This site on dihydrofolate reductase poses a problem of mixed chemistry. Greasy leucine, proline and methionine side chains lie among lysines and arginines, and much of the surface is loop, with backbone groups that need partners. A binder has to cover the nonpolar parts while accommodating the charges beside them.

Target sequence: MSFDRRAQGVCLVVAYARQRVIGRDGAMPWHLPEDLKHFRSLTLDASIVMGRQTFESIGKALPRRRNIVITRNPSWHCEGAVVATSFEQALALAAPGEVYIIGGGQIYQIALAHADRAVVTEIELEVAGDTYFPELAPTCWAEVAHIKGISSQGLSYRFVDYRRTHS

Starting binder: QFPENFTEEEMKKGFEILAEVLKNSEKGKELIEKYGSTDAVMLYGNYKEAEKLLIKNGYSKKEASKIYDIAMEYAPKQ

Predicted starting complex, target first:
Amino acid sequence: MSFDRRAQGVCLVVAYARQRVIGRDGAMPWHLPEDLKHFRSLTLDASIVMGRQTFESIGKALPRRRNIVITRNPSWHCEGAVVATSFEQALALAAPGEVYIIGGGQIYQIALAHADRAVVTEIELEVAGDTYFPELAPTCWAEVAHIKGISSQGLSYRFVDYRRTHS
Amino acid sequence: QFPENFTEEEMKKGFEILAEVLKNSEKGKELIEKYGSTDAVMLYGNYKEAEKLLIKNGYSKKEASKIYDIAMEYAPKQ
Repeated sequence: MSFDRRAQGVCLVVAYARQRVIGRDGAMPWHLPEDLKHFRSLTLDASIVMGRQTFESIGKALPRRRNIVITRNPSWHCEGAVVATSFEQALALAAPGEVYIIGGGQIYQIALAHADRAVVTEIELEVAGDTYFPELAPTCWAEVAHIKGISSQGLSYRFVDYRRTHS
Repeated sequence: QFPENFTEEEMKKGFEILAEVLKNSEKGKELIEKYGSTDAVMLYGNYKEAEKLLIKNGYSKKEASKIYDIAMEYAPKQ
């Protein structure tokens, strides 16, 4: 079960714990298979944009997506990945359709100025972290839908669809 | 619906290979015990570790890449 995909737009895709923690030491401090299914369902057959560290943490290009990797190193390359040297270049290299921004923290910060949607997994977990998702200001962003769940291991979460509200 | 190049049966076979190979690592065994094989395959996530295990279990580098891709396509659909 996942939210609808749009014909165009820039969508942030993220899972975070309380206080918007997204990582610790380069990894997520939780296991939530339901989020991986949600992520795949949303992003399949679309462009995904990420930083190099996120790509390397995945280990190879995700199948059936246009994998766009942002890095300052113009000689970096990997099979199945399209290389961009800026966020603007990454957007220009994306296939037609909605573009999904999948992290990490520095990429989310840059992308926030461009995004008009955020699909967020909010996890009811208190953990220490060193990487955070930026605040979606309530004056500029509104929830339009959510789906609540509890994982097989008892972890409570919500999938939330946020949209930018000013015109 | 499905990846254009694989039948459901082919995807299931690829998934089953990776799930079985994960039992040959402490991380993989722990994930399978806690979450079941389908979720463990998704949670394992790191291709370089999966490649090492698959090569250790007799698969070529090309076979390992294909098995991983099939398993990553199949597991989330369950």

Every structure and effect described here comes from computer prediction, not measurement.

## Variant 1: Gln1 and Tyr68

Against the target, leucine in place of both Gln1 and Tyr68 makes for a much worse predicted binder than the start. Gln1 has no lasting contact, whereas Tyr68 rests against the target's Lys60. The variant cannot be placed reliably, perhaps because leucine lacks the flat aromatic face that suits a lysine side chain.

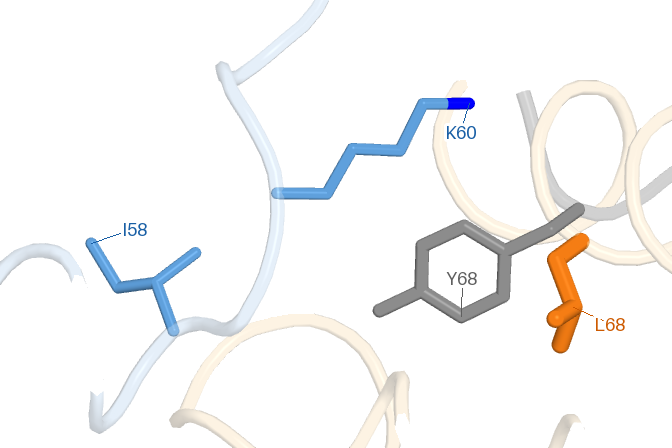
Leucine in place of Tyr68 near the target's Ile58 and Lys60, with the old side chain gray, the new one orange and target residues blue. Only one of the repeated predictions is pictured each time, with dashes for its possible hydrogen bonds; the description keeps to bonds found in a majority of the models.

## Variant 2: Tyr68 and Gln78

The modelled interaction with glutamate in place of both Tyr68 and Gln78 loses much of its strength against the best design so far. Gln78 only grazes the target's Lys37. Both acids could in principle pair with lysines, yet no dependable pose emerges, suggesting that charge cannot substitute for the ring on the target's Lys60.

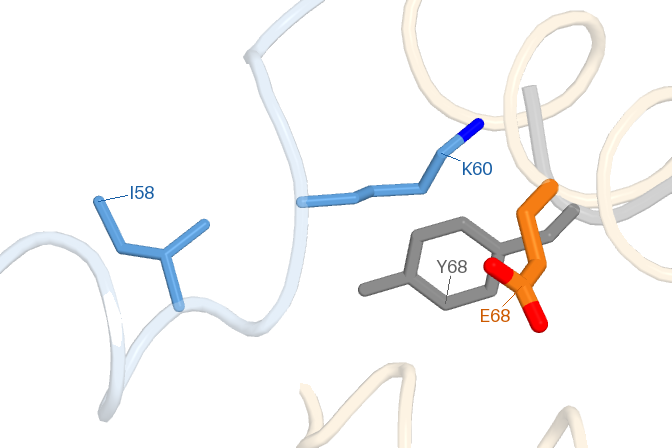
Glutamate in place of Tyr68, overlaid on the earlier pose beside the target's Ile58 and Lys60.

## Variant 3: Tyr35 and Asp39

With asparagine in place of Tyr35 and isoleucine in place of Asp39, predicted affinity falls. Tyr35 originally lies against the target's His31 and Gln153, while Asp39 touches Pro33 and forms a salt bridge with Lys37. The edits remove a ring and a charge together, and the uncertain pose leaves their effects unresolved.

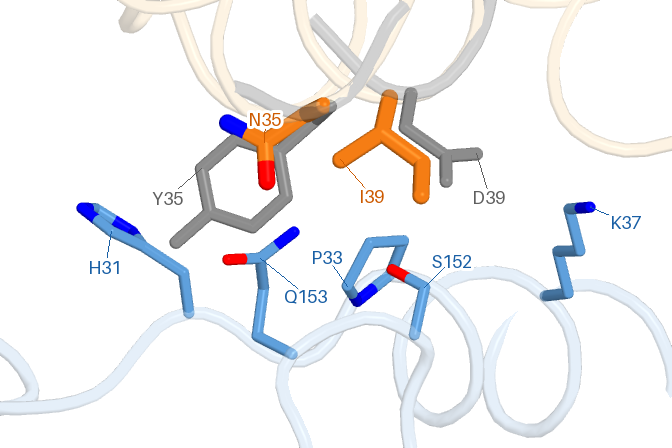
Asparagine in place of Tyr35 and isoleucine in place of Asp39, overlaid on the earlier pose near the target's His31, Pro33, Lys37 and Gln153.

## Variant 4: Asp39 and Tyr47

For this binder, isoleucine in place of Asp39 with serine in place of Tyr47 greatly hinders predicted binding. Tyr47 covers the target's Gly59 and Lys60, a surface serine is probably too small to span. The salt bridge from Asp39 is also impossible now, and the binder finds no convincing position.

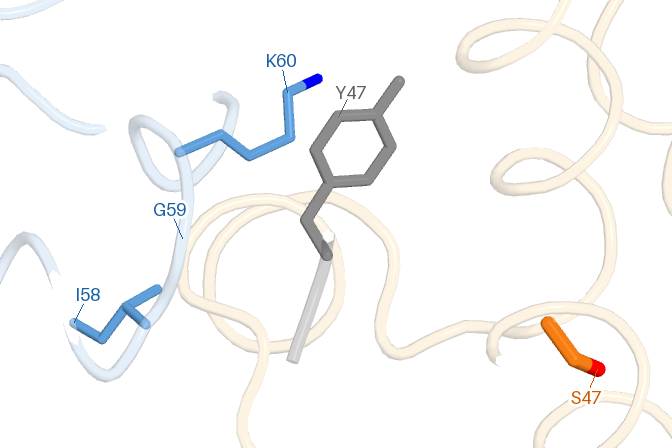
Serine in place of Tyr47, overlaid on the earlier pose by the target's Ile58, Gly59 and Lys60.

## Variant 5: Ser65 and Ala75

Lysine in place of Ser65 and leucine in place of Ala75 make for a far worse binder in the prediction. Ser65 hydrogen-bonds to the target's Lys60, and Ala75 just brushes Lys37. Replacing a hydrogen-bond acceptor with a positive charge may repel Lys60, though there is no trustworthy pose to check.

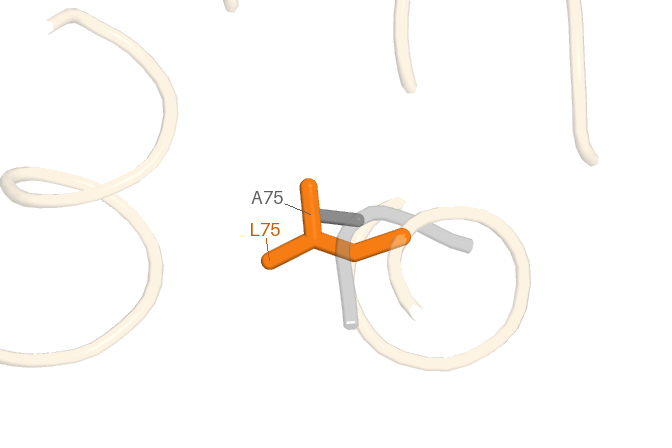
Leucine in place of Ala75, overlaid on the earlier pose, with no target residue close enough to draw.

## Variant 6: Asp39 and Pro76

With asparagine in place of Asp39 and alanine in place of Pro76, the computed interaction keeps roughly its strength. Asn39 still touches the target's Pro33 but loses the salt bridge to Lys37. Ala76 only skims Lys37 and Arg40, where proline rested on Arg40. A new hydrogen bond from the binder's Asn46 to the target's Ser57 backbone may compensate. The salt bridge seems dispensable, and the starting design stays the best so far.

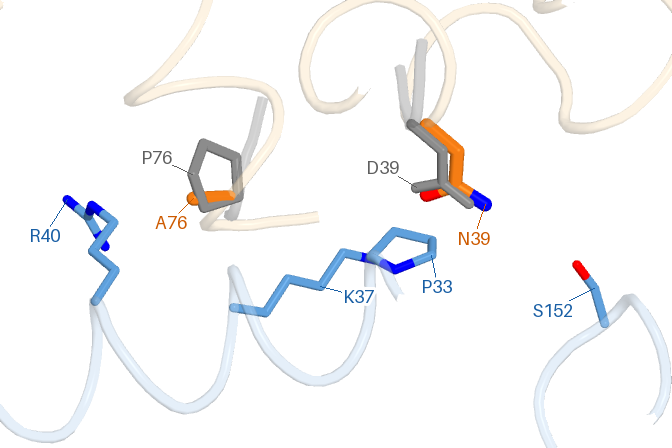
Asparagine in place of Asp39 and alanine in place of Pro76, near the target's Pro33, Lys37 and Arg40.

## Variant 7: Tyr68 and Glu73

With glutamate in place of Tyr68 and aspartate in place of Glu73, expected affinity falls sharply. Glu73 forms salt bridges with the target's Arg40 and Arg64, which a shorter acid may struggle to reach. The ring on the target's Lys60 goes too, and the pose becomes uncertain.

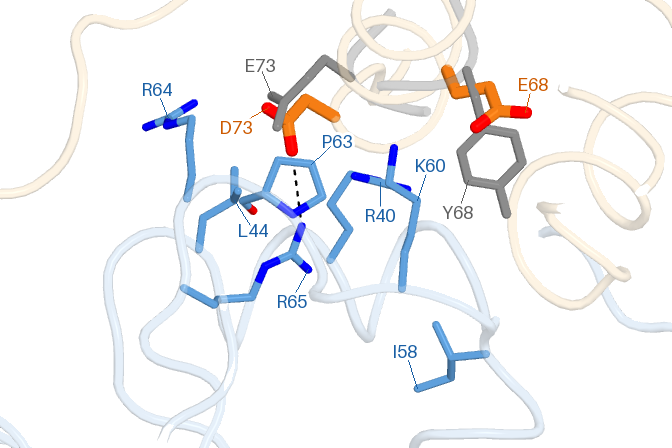
Glutamate in place of Tyr68 and aspartate in place of Glu73, with the target's Arg40, Lys60 and Arg64.

## Variant 8: Met42 and Glu73

Phenylalanine in place of Met42 with aspartate in place of Glu73 hinders modelled binding. Flexible Met42 fits against the target's Leu36 and Lys37, where a rigid ring may sit less easily. With the acid shortened too and no reliable pose, either edit could be responsible.

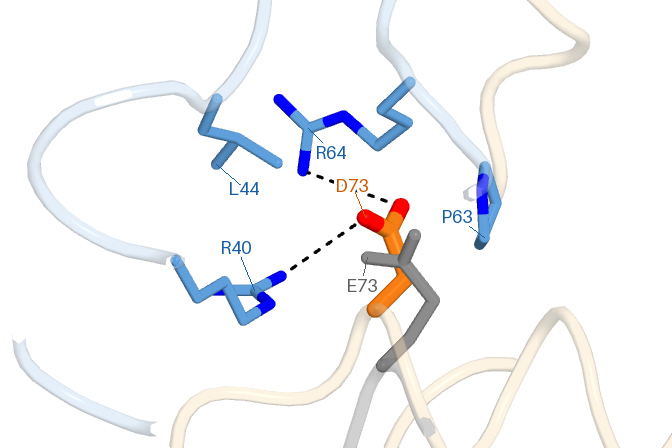
Aspartate in place of Glu73, near the target's Arg40, Pro63 and Arg64.

## Variant 9: Thr38 and Pro76

Valine in place of Thr38 and leucine in place of Pro76 make for a much better predicted binder. Position 38 has no persistent target contact before or after. Where proline touched the target's Arg40, Leu76 lies against Leu36 and Lys37 and hydrogen-bonds to Lys37 through its own backbone.

The pose shifts. The binder's Leu43 gains the target's Leu36, and Tyr44 gains Met28 and His31, while the binder's Lys34 and Tyr35 leave Gln153 and Tyr35 stops stacking against His31. Fuller coverage of the nonpolar patch is a plausible cause, though neither edit is tested alone. Both are carried forward.

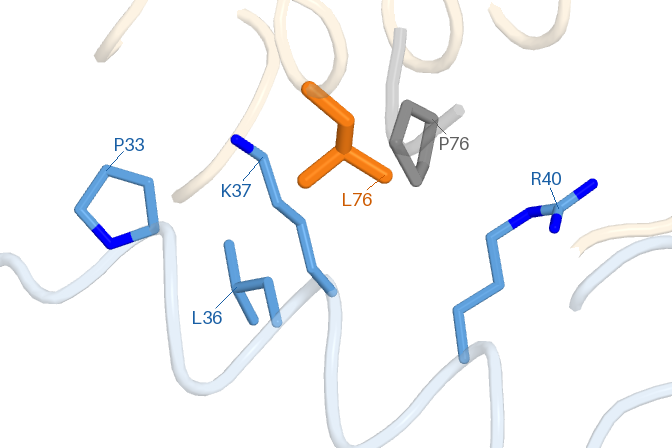
Leucine in place of Pro76, beside the target's Pro33, Leu36, Lys37 and Arg40.

## Variant 10: Glu73 and Leu76

The predicted interaction with serine in place of Glu73 and valine in place of Leu76 is far weaker than that of the best design so far. In that design, Glu73 lies along the target's Arg40 and pairs with its charge. Serine cannot form that salt bridge, and valine may fall short of the target's Leu36. No clear pose results.

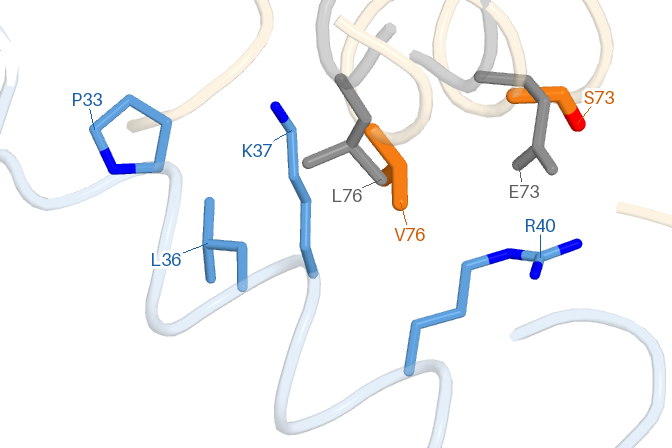
Serine in place of Glu73 and valine in place of Leu76, overlaid on the earlier pose near the target's Leu36, Lys37 and Arg40.

## Variant 11: Asp69 and Glu73

With tryptophan in place of Asp69 and tyrosine in place of Glu73, computed affinity drops steeply. Asp69 pairs with the target's Lys60 and touches Pro63, while Glu73 pairs with Arg40. Rings can lie against such cations, but here they replace two salt bridges and add bulk, which may explain the unsettled pose.

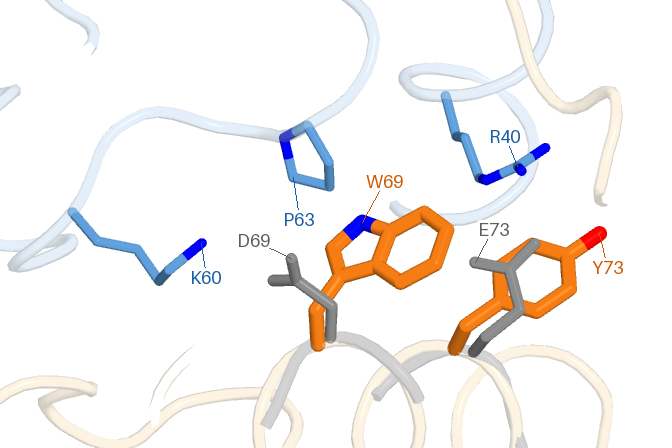
Tryptophan in place of Asp69 and tyrosine in place of Glu73, overlaid on the earlier pose by the target's Arg40, Lys60 and Pro63.

## Variant 12: Phe2 and Gly45

Tyrosine in place of Phe2 with glutamine in place of Gly45 strongly hinders predicted binding. Phe2 has no stable contact, whereas Tyr2 meets the target's Arg64 and Arg65 and hydrogen-bonds to the Arg66 backbone. Gln45, like glycine, only grazes the target's Ser57 and Ile58, now also Leu36.

Nearby, the binder's Tyr44 trades the target's Met28 and Leu36 for Trp30, and Asn46 loses its hydrogen bond to the Glu56 backbone. Disturbing this loop may outweigh the gains, which include Leu76 reaching the target's Arg40.

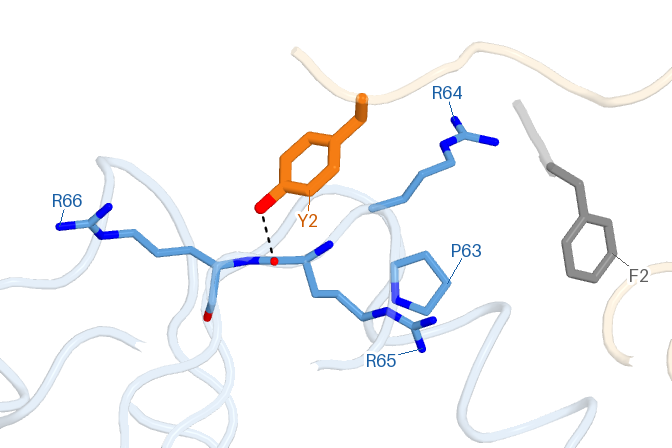
Tyrosine in place of Phe2, with the old binder overlaid on the new pose, near the target's Arg64, Arg65 and Arg66.

## Variant 13: Tyr44 and Gly45

Phenylalanine in place of Tyr44 and arginine in place of Gly45 make for a far worse modelled binder. Tyr44 contacts the target's Met28, His31 and Leu36 and hydrogen-bonds to the Leu32 backbone. Lacking the hydroxyl, Phe44 only leans on His31 and Leu32.

Arg45 meets the target's Ile58, and Phe2 gains Arg64 and Arg65, but the binder's Asn46 and Tyr47 lose hydrogen bonds to the target's backbone at Glu56, Ser57 and Ile58. Both replacements of Gly45 accompany losses here, suggesting that the loop needs glycine's small size or flexibility.

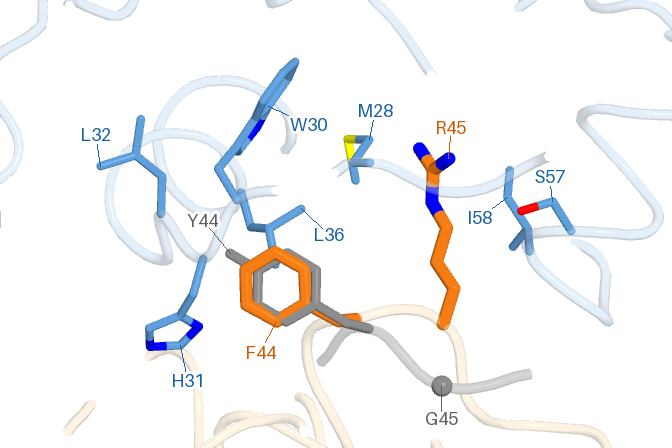
Phenylalanine in place of Tyr44 and arginine in place of Gly45, among the target's Met28, His31, Leu32, Leu36 and Ile58.

## Variant 14: Gln1 and Glu73

With leucine in place of Gln1 and glutamine in place of Glu73, the interaction loses much of its predicted strength. Gln1 has no regular contact, and the variant has no dependable pose. Glutamine keeps glutamate's length but not its charge, pointing to the salt bridge with the target's Arg40, although Leu1 may contribute.

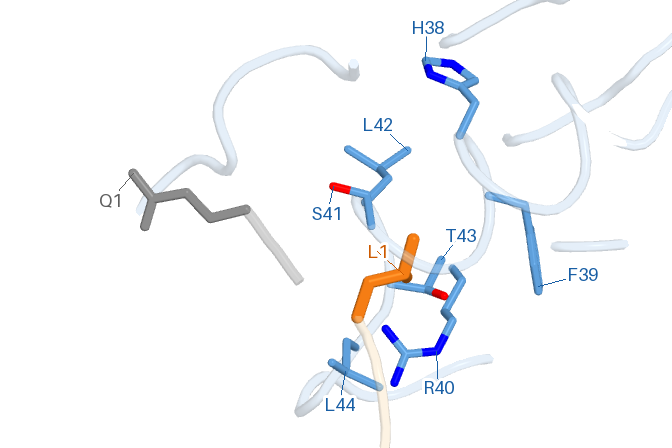
Leucine in place of Gln1, overlaid on the earlier pose near the target's His38 through Leu44.

## Variant 15: Lys56 and Ile70

With glutamate in place of Lys56 and asparagine in place of Ile70, predicted affinity rises. Neither position holds a target contact before or after, though the binder's Phe6 newly meets the target's Pro63. The contacts explain little; a more negative binder may simply suit this basic surface. Both edits are kept.

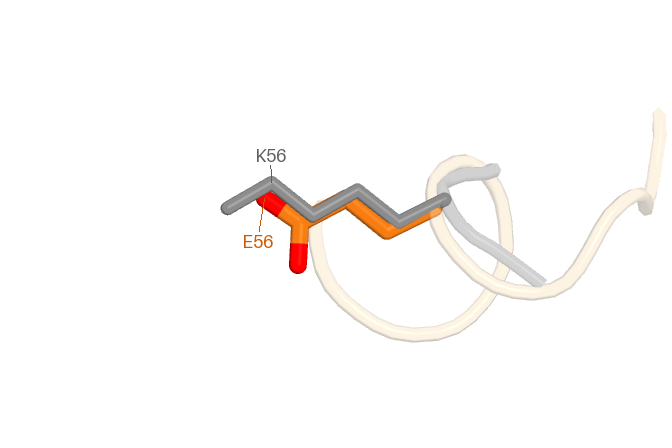
Glutamate in place of Lys56, with no target residue close enough to draw.

## What the target wants

The best design overall is variant 15, carrying Val38, Glu56, Asn70 and Leu76. It is predicted to bind far better than the start, with a confidently modelled interface.

Final binder: QFPENFTEEEMKKGFEILAEVLKNSEKGKELIEKYGSVDAVMLYGNYKEAEKLLIENGYSKKEASKIYDNAMEYALKQ

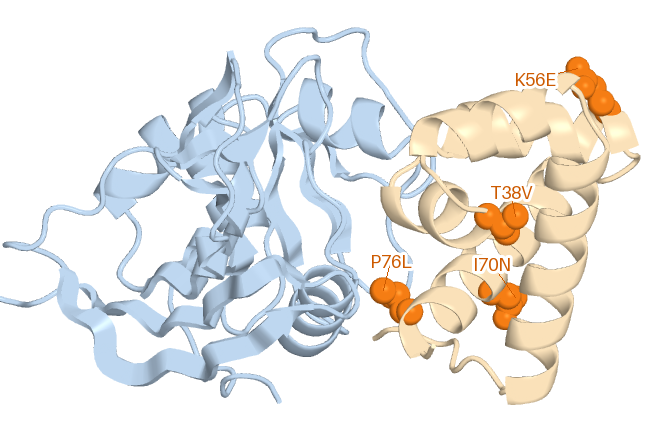
The whole final complex, with the target pale blue, the binder pale orange and side chains that differ from the start as orange spheres.

The predictions favor nonpolar cover around the target's Leu36, supplied by the binder's Leu43, Tyr44 and Leu76, with Tyr44 also hydrogen-bonding to the target's Leu32 backbone. They favor glycine at binder position 45, next to Asn46 and Tyr47, which bond to the target's backbone from Glu56 to Ile58. The target's Lys60 is best met by the binder's aromatic Tyr47 and Tyr68, small polar Ser65 and acidic Asp69, and its Arg40 by a full-length glutamate at 73. At the edge, the binder's Phe2 and Phe6 cover the target's Pro63 to Arg65.

Because every edit comes paired, these preferences are inferences. The predictions argue against removing the rings on Lys60, setting a positive charge beside it, shortening or neutralizing Glu73, and crowding the loop at Gly45.